# Design review: an antibody Fv against ThiS

The starting design is an antibody Fv modelled against the strands and neighbouring loops of the bacterial sulfur carrier protein ThiS. All structures and binding effects described here are computed, and none has been measured.

Target: MLPRNLALLVNGEARTVPEGCTVEALLLGLGFDRRRIAVAVNQDVVPRSRFATHPLAAGDHVEILEAVGGG

Starting design: VH: QVQLVQSGAEVKKPGASVKVSCKAFGYTFTSDYIHWVRQAPGQGLEWVGWINPNSGRTNYAQKFQGRVTMTRDTSISTAYMELSRLRSDDTAVYYCARLTATIMALDIWGQGTMVTVSS VL: DIQMTQSPSSVSASVGDRVTIACRASESVEEFLNWYQQRPGKAPQLLIYAVSNLHSGVPSRFSGSGSGTDFTLTINSLQPEDFATYYCQQMFKTPHTFGGGTKLEIK

Predicted complex (target, then binder):
Amino acid sequence: MLPRNLALLVNGEARTVPEGCTVEALLLGLGFDRRRIAVAVNQDVVPRSRFATHPLAAGDHVEILEAVGGG
Amino acid sequence: QVQLVQSGAEVKKPGASVKVSCKAFGYTFTSDYIHWVRQAPGQGLEWVGWINPNSGRTNYAQKFQGRVTMTRDTSISTAYMELSRLRSDDTAVYYCARLTATIMALDIWGQGTMVTVSS
Amino acid sequence: DIQMTQSPSSVSASVGDRVTIACRASESVEEFLNWYQQRPGKAPQLLIYAVSNLHSGVPSRFSGSGSGTDFTLTINSLQPEDFATYYCQQMFKTPHTFGGGTKLEIK
């Protein structure tokens, strides 16, 4: 795919991702277990069923909250 | 007309706490992180931390961890920074600033709040 | 923490001069490097973001360059209003550290 990168904010830190990157691709690249997290993009909750299709854009605010699980 | 307006100057004794307010005007308060930056007299800028006004999540520079608390009240579009166990070297101007993520920069700054800590 | 080193700490120059200010990061900050101008007694103001992009209203005599760890702010043909202190800041990761500042004084 094309190599163009976008800058966005993930939990307050700058990250670059390839153009066309989805929420799912971002989570995989960061090593999150998508079954144990909640995601909001620009304050809108992204349901797990939409992770694979929700595209990211430059300047997006991505908030990832990990569920507190039992030990 | 986007602006951040901070509370007035404070004079404190060592060991006290101070709480500085930062009220946002002209934009949706919850849409952008607020950063806090301080500047001791004659010195450079020092990053203190940020708050996400939507979630209330914070990140503090390690130097301030355990002494700083950042909060907000979304009903009045106001962010707060509280610094406890004050020392004379906490004397500084404290700024709030808005991060605009499309440019990844602090583009709107408050006017600053002078906090003086002296015995 | 990423250390940001500015040089020189001060520079004395005349109206019309060209001035170059350097900023070096202790590790790569990619393109997440900003410059701020602070006039005496005032809050800082954004000058340049993402290395080389002039913020709205900033005159074209200002320019930024560099990448990764080494960055430069250049002011061509200094004007009286340019005598101020300049700070770089990395926005790559927390803590979002500033350089120590460069005070530009009239000669």

Numbering is sequential along each chain, without an antibody scheme. Binder residues carry a VH or VL prefix; unprefixed residues belong to ThiS.

VH Tyr33 sits centrally, lying against Leu9, Gly12 and Glu63 and hydrogen-bonding to Glu63 and the Gly12 backbone. Glu63 also takes a hydrogen bond from VH Asn52 and a salt bridge from VH Arg57. VH Trp50 covers the Asn11–Gly12 loop, while VH Thr30 and VH Asn54 meet Qln43. In CDR-H3, VH Leu99 and VH Met104 rest on Leu9, and VH Ala101 lies against Gly59 and His61. VL Phe32 covers Ala7, Ala14 and Thr16, and VL Thr94 hydrogen-bonds to Glu13.

## Variant 1: VL p.Met91Trp + VL p.Lys93His

Predicted binding is greatly reduced relative to the starting design. The original CDR-L3 residues only graze Ala14 and Glu13, respectively, yet the variant cannot be placed reliably. Tryptophan may be too bulky here, or the lysine's charge may matter.

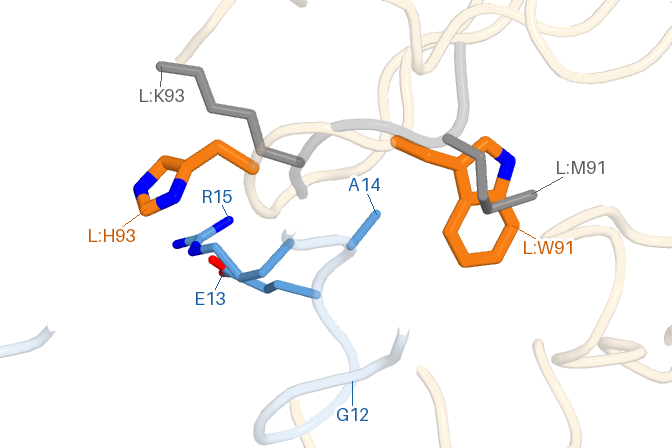
VL p.Met91Trp + VL p.Lys93His near Glu13 and Ala14, with old side chains gray, new ones orange and target residues blue. These views use one predicted model apiece and draw its polar contacts as dashes; the text goes by what most predictions agree on, which may be fewer bonds.

## Variant 2: VH p.Asn54His + VL p.Phe92Asn

This pair outperforms the starting design in silico and is carried forward as the current lead. VH His54 rests against Gln43 as the asparagine does, and VL Asn92 keeps the phenylalanine's marginal contact with Glu13 and Ala14. Elsewhere, VH Met104 gains packing against Ala7. The histidine ring may offer Gln43 a broader surface, but neither mutation is tested alone.

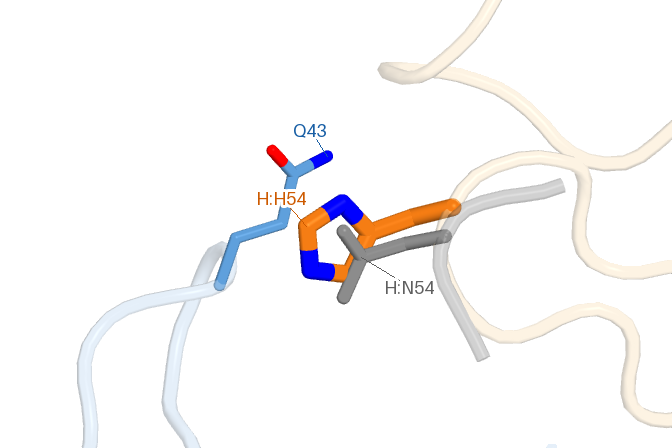
VH p.Asn54His beside Gln43.

## Variant 3: VH p.Trp50Ser + VL p.Met91Trp

The variant ranks far lower than the current lead, with no dependable binding geometry. Serine is probably too small to replace the indole over Asn11 and Gly12. The VL tryptophan, shared with variant 1, could also contribute.

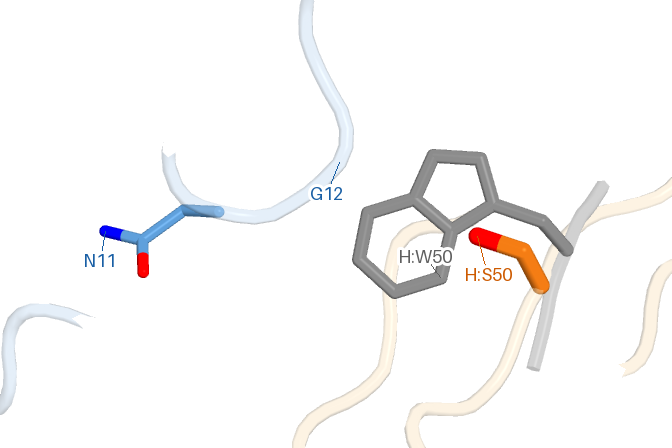
VH p.Trp50Ser beside Asn11 and Gly12.

## Variant 4: VH p.Tyr33Arg + VH p.His54Leu

Together these mutations sharply reduce predicted binding and leave the new contacts uncertain. In the current lead, VH Tyr33 lies against Leu9, Gly12 and His61 while keeping its hydrogen bonds. Arginine could in principle pair with Glu63, but lacks the rigid aromatic ring. Leucine, meanwhile, offers Gln43 no polar partner.

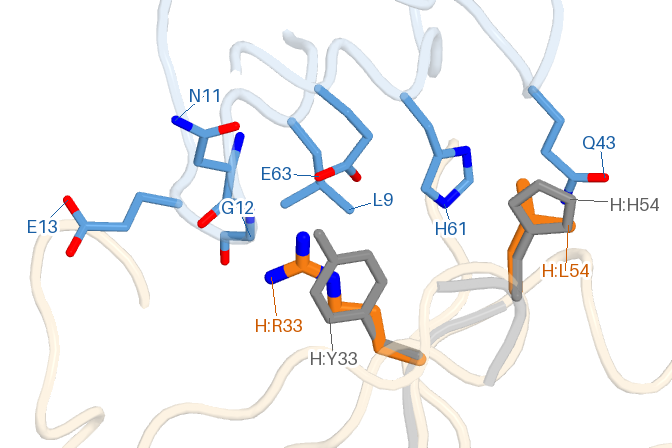
VH p.Tyr33Arg + VH p.His54Leu laid onto the earlier pose, near Leu9, Gln43 and Glu63.

## Variant 5: VH p.Ser31Pro + VH p.Asp32Asn

This CDR-H1 pair underperforms heavily in silico. Both original residues only brush His61 in the current lead, the serine also Gln43, and the variant has no clear placement. Proline may distort the backbone that positions VH Tyr33.

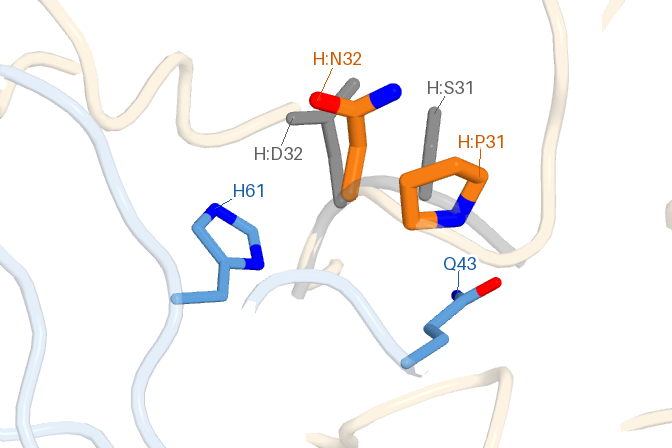
VH p.Ser31Pro + VH p.Asp32Asn near Gln43 and His61.

## Variant 6: VH p.Tyr33Arg + VH p.Ala101Phe

Predicted binding falls steeply, and no trustworthy pose emerges. Besides removing the tyrosine, the variant puts a large ring where VH Ala101 fits against Leu9 and Gly59. Crowding there is plausible but unproven.

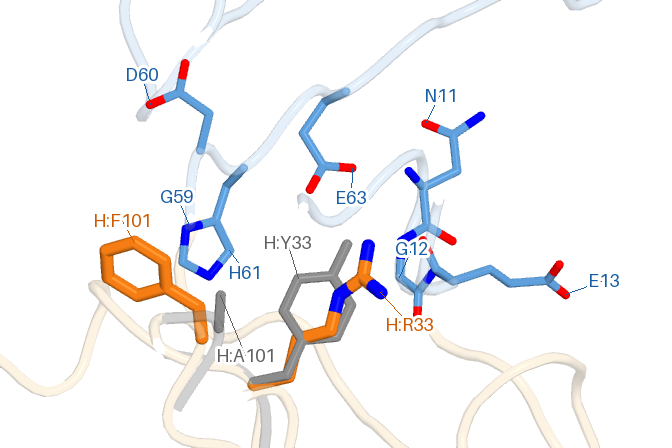
VH p.Tyr33Arg + VH p.Ala101Phe laid onto the earlier pose, near Gly12, Gly59 and Glu63.

## Variant 7: VH p.Asp32Gln + VH p.Thr102His

The combination ranks far below the current lead. VH Asp32 skims His61 and VH Thr102 skims Ala58 and Gly59, while their replacements cannot be located with confidence. Such slight contacts do not explain the loss.

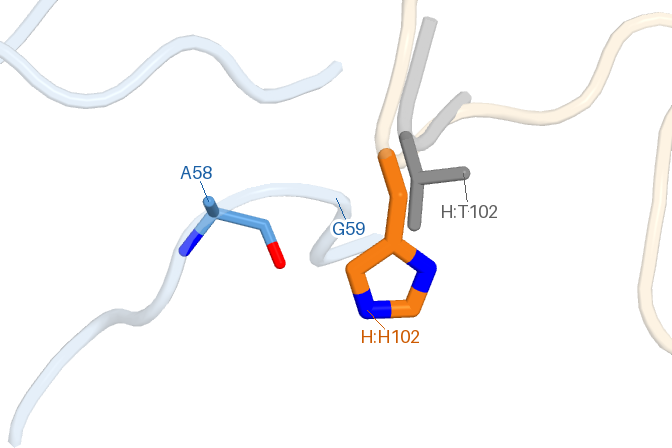
VH p.Thr102His beside Ala58 and Gly59.

## Variant 8: VH p.Ala101Ile + VH p.Met104Pro

These CDR-H3 mutations greatly reduce predicted binding, and the pose is unresolved. VH Met104 spreads across Ala7, Leu8, Leu9 and Ala14, a nonpolar patch suited to a long, flexible side chain. Proline probably loses that reach and constrains the loop, while isoleucine may crowd the alanine's site.

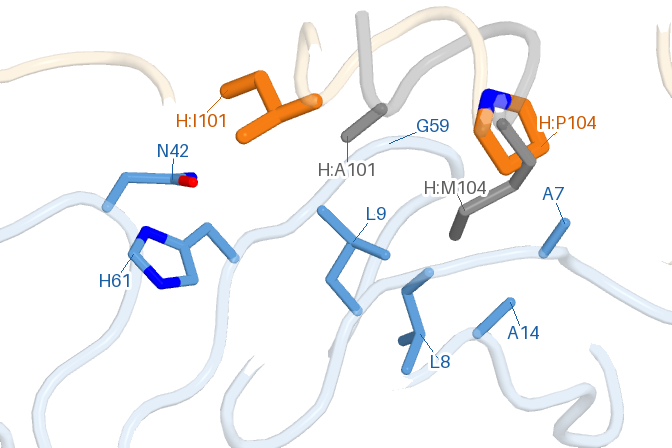
VH p.Ala101Ile + VH p.Met104Pro near Ala7, Leu8, Leu9, Ala14 and Gly59.

## Variant 9: VH p.Arg57Asn + VH p.Thr102Leu

This variant ranks lower than the current lead. VH Arg57 hydrogen-bonds to Asn11 and pairs with Glu63, whereas the shorter, neutral asparagine makes no lasting contact. VH Leu102 packs more fully against Ala58 and Gly59 than threonine does, apparently without making up the loss.

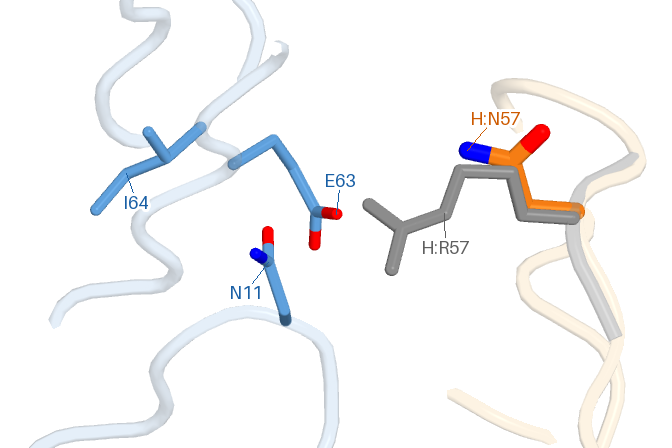
VH p.Arg57Asn near Asn11 and Glu63.

## Variant 10: VH p.Ser31Asn + VH p.Leu99Glu

In silico, the pair underperforms by a wide margin and yields no reliable complex. VH Ser31 is peripheral, but VH Leu99 makes a hydrophobic contact with Leu9. Burying a carboxylate there would probably be costly.

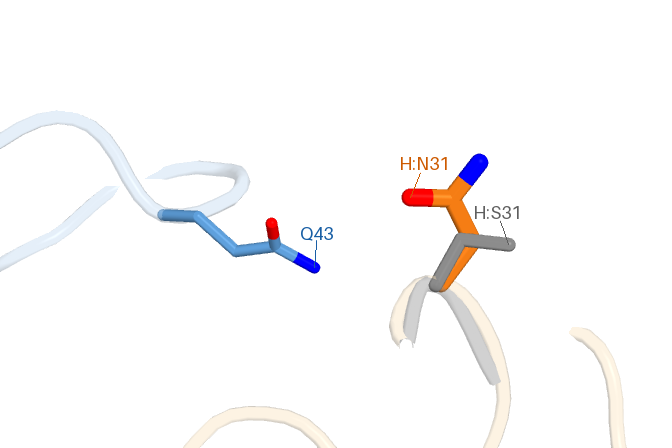
VH p.Ser31Asn laid onto the earlier pose, beside Gln43.

## Variant 11: VH p.Tyr33Arg + VH p.Met104Pro

Predicted binding is much reduced, with the placement in doubt. Both original side chains lie against Leu9, so the variant likely gives up central packing along with the tyrosine's hydrogen bonds.

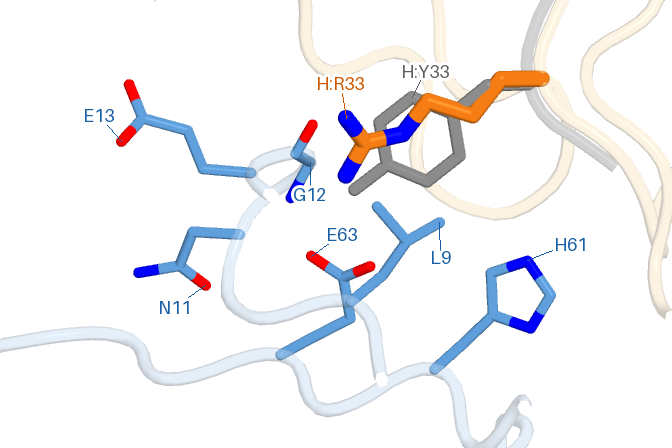
VH p.Tyr33Arg laid onto the earlier pose, near Leu9, Gly12, His61 and Glu63.

## Variant 12: VH p.Tyr33Leu + VL p.Thr94Val

The design ranks far lower and has no well-defined pose. Each mutation removes a hydroxyl from a residue that hydrogen-bonds to a glutamate: VH Tyr33 to Glu63, and VL Thr94 to Glu13. Nonpolar bulk seems insufficient at one or both sites.

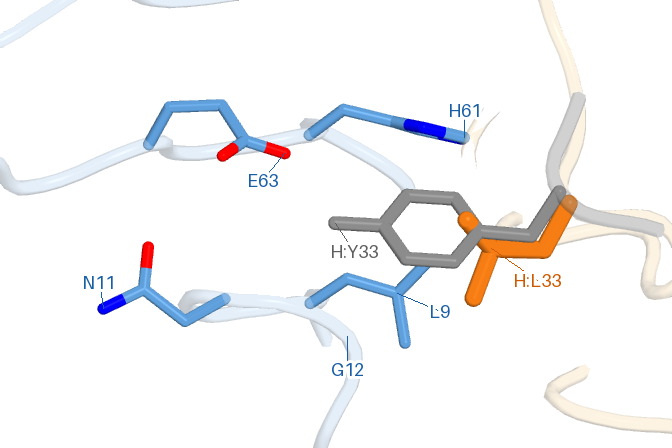
VH p.Tyr33Leu near Leu9, Gly12, His61 and Glu63.

## Variant 13: VH p.Ser31Asn + VH p.Tyr33Arg

This pairing also underperforms severely in silico, leaving its contacts undetermined. The serine makes little contact, so losing the tyrosine's packing and hydrogen bonds is the likelier cause. Every replacement of VH Tyr33 fares similarly, though always alongside another mutation.

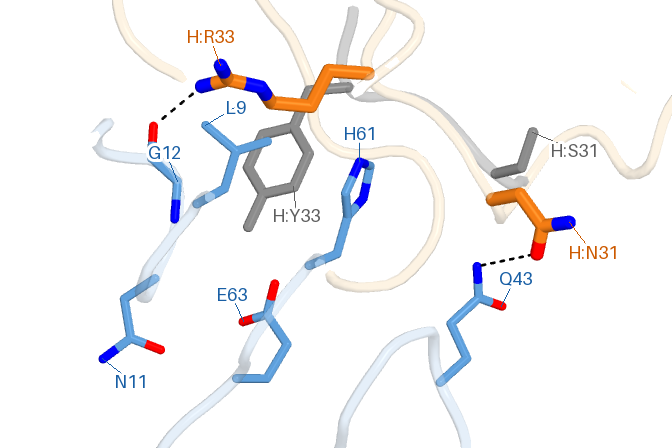
VH p.Ser31Asn + VH p.Tyr33Arg near Gly12, Gln43, His61 and Glu63.

## Variant 14: VL p.Glu30Trp + VL p.Lys93Tyr

A large reduction in predicted binding follows. The hydrogen bond from VL Glu30 to Thr16 disappears, and tryptophan finds no stable contact in its place. VL Tyr93 grazes Glu13, as lysine does, and also Arg15. VH Arg57 loses its hydrogen bond to Asn11, suggesting that the disturbance spreads across the interface.

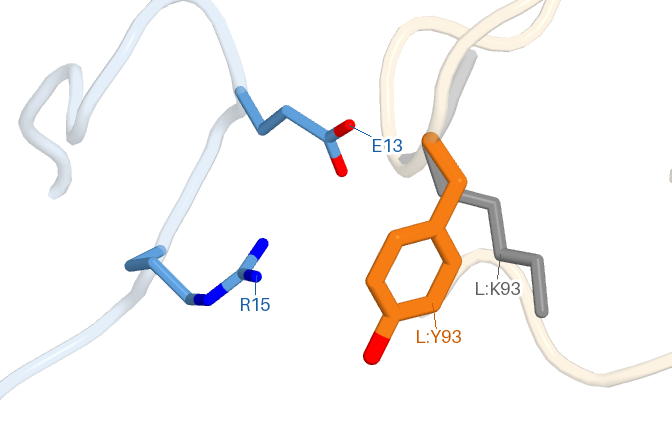
VL p.Lys93Tyr beside Glu13 and Arg15.

## Variant 15: VH p.Arg57Asn + VL p.Lys93Tyr

The variant ranks far below the current lead, without a credible pose. It removes positive charges near both Glu63 and Glu13, which may weaken electrostatic attraction. The drop exceeds that of variant 9, which shares VH p.Arg57Asn, so the accompanying mutation appears to matter.

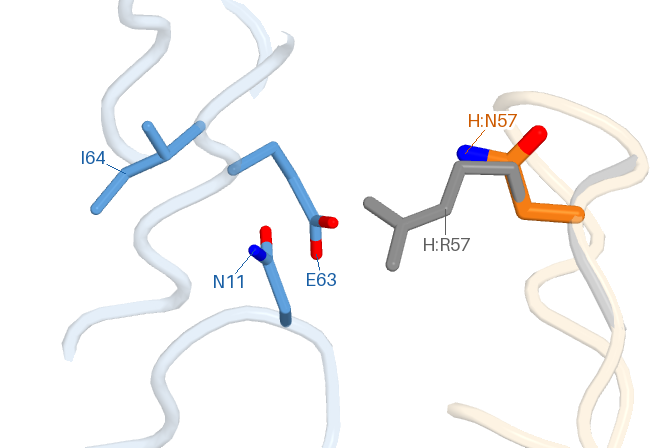
VH p.Arg57Asn laid onto the earlier pose, near Asn11 and Glu63.

## Variant 16: VH p.Trp50His + VL p.Glu30Thr

Predicted binding is reduced. The smaller ring of VH His50 still meets Gly12 but no longer covers Asn11, and VL Thr30 loses the glutamate's hydrogen bond to Thr16. Shorter reach at either site could account for the result.

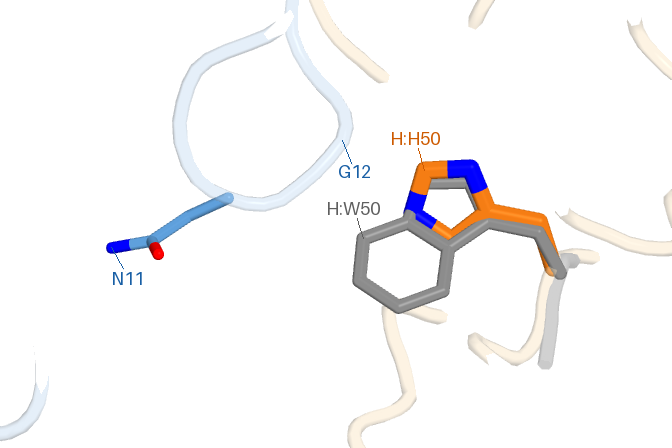
VH p.Trp50His beside Asn11 and Gly12.

## Variant 17: VH p.Arg57Leu + VH p.Leu99Val

These mutations underperform greatly in silico, and the binding geometry is uncertain. Leucine cannot reproduce the arginine's polar bonds to Asn11 and Glu63, and valine may fall short of Leu9.

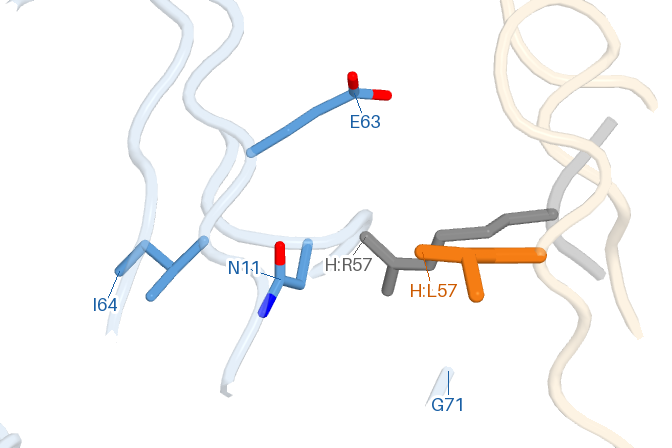
VH p.Arg57Leu near Asn11 and Glu63.

## Variant 18: VL p.Asn92Asp + VL p.Thr94Ser

Predicted binding is improved, and this variant becomes the current lead. VL Asp92, like the asparagine, only brushes Glu13 and Ala14. VL Ser94 keeps the threonine's hydrogen bond to Glu13 and adds a backbone bond. VH Trp50, VH Asn59 and VL His96 also gain hydrogen bonds to Glu13, while VL Phe32 loses packing against Arg15. Removing the threonine methyl may let the carboxylate settle among these donors, although the mutations' effects cannot be separated.

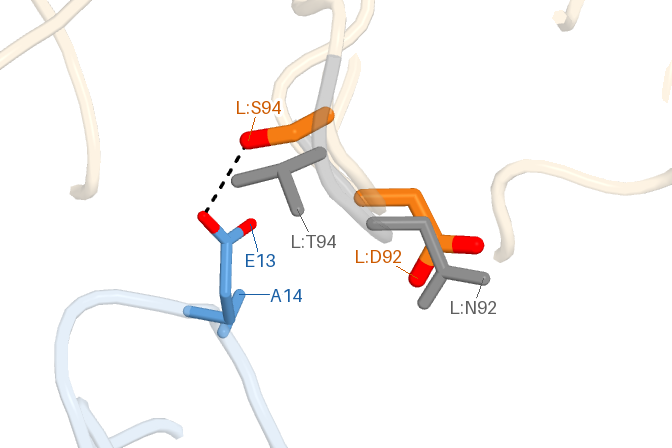
VL p.Asn92Asp + VL p.Thr94Ser beside Glu13 and Ala14.

## The design with VH p.Asn54His + VL p.Phe92Asp + VL p.Thr94Ser

Variant 18 is the best overall and ranks far higher than the starting design. Its interface is predicted with moderate confidence.

Sequence: VH: QVQLVQSGAEVKKPGASVKVSCKAFGYTFTSDYIHWVRQAPGQGLEWVGWINPHSGRTNYAQKFQGRVTMTRDTSISTAYMELSRLRSDDTAVYYCARLTATIMALDIWGQGTMVTVSS VL: DIQMTQSPSSVSASVGDRVTIACRASESVEEFLNWYQQRPGKAPQLLIYAVSNLHSGVPSRFSGSGSGTDFTLTINSLQPEDFATYYCQQMDKSPHTFGGGTKLEIK

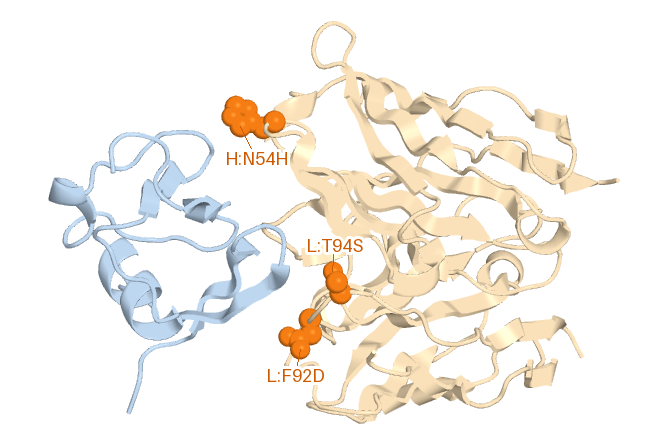
The whole complex, with ThiS pale blue, the Fv pale orange and side chains that differ from the start as orange spheres.

## What ThiS wants from a binder

The predictions favor nonpolar cover over the strands and polar partners for Glu13 and Glu63, although paired mutations make each positional preference an inference. VH Tyr33 supplies both a ring and a hydroxyl, VH Trp50 a broad surface over Asn11 and Gly12, and VH Arg57 a long, positive side chain that joins VH Asn52 at Glu63. The patch around Ala7, Leu9 and Ala14 suits hydrophobic VH Leu99, VH Met104 and VL Phe32, with small VH Ala101 alongside.

The favored combination also has VH His54 against Gln43, VL Asp92 at the margin, and the small hydroxyl side chain of VL Ser94 sharing Glu13 with VH Trp50, VH Asn59 and VL His96.

The predictions argue against replacing the central aromatics or VH Arg57, and against putting proline in the contacting VH loops. They also disfavor variants with an acid at VH position 99, extra bulk at VH position 101 or VL position 91, or a ring in place of VL Lys93.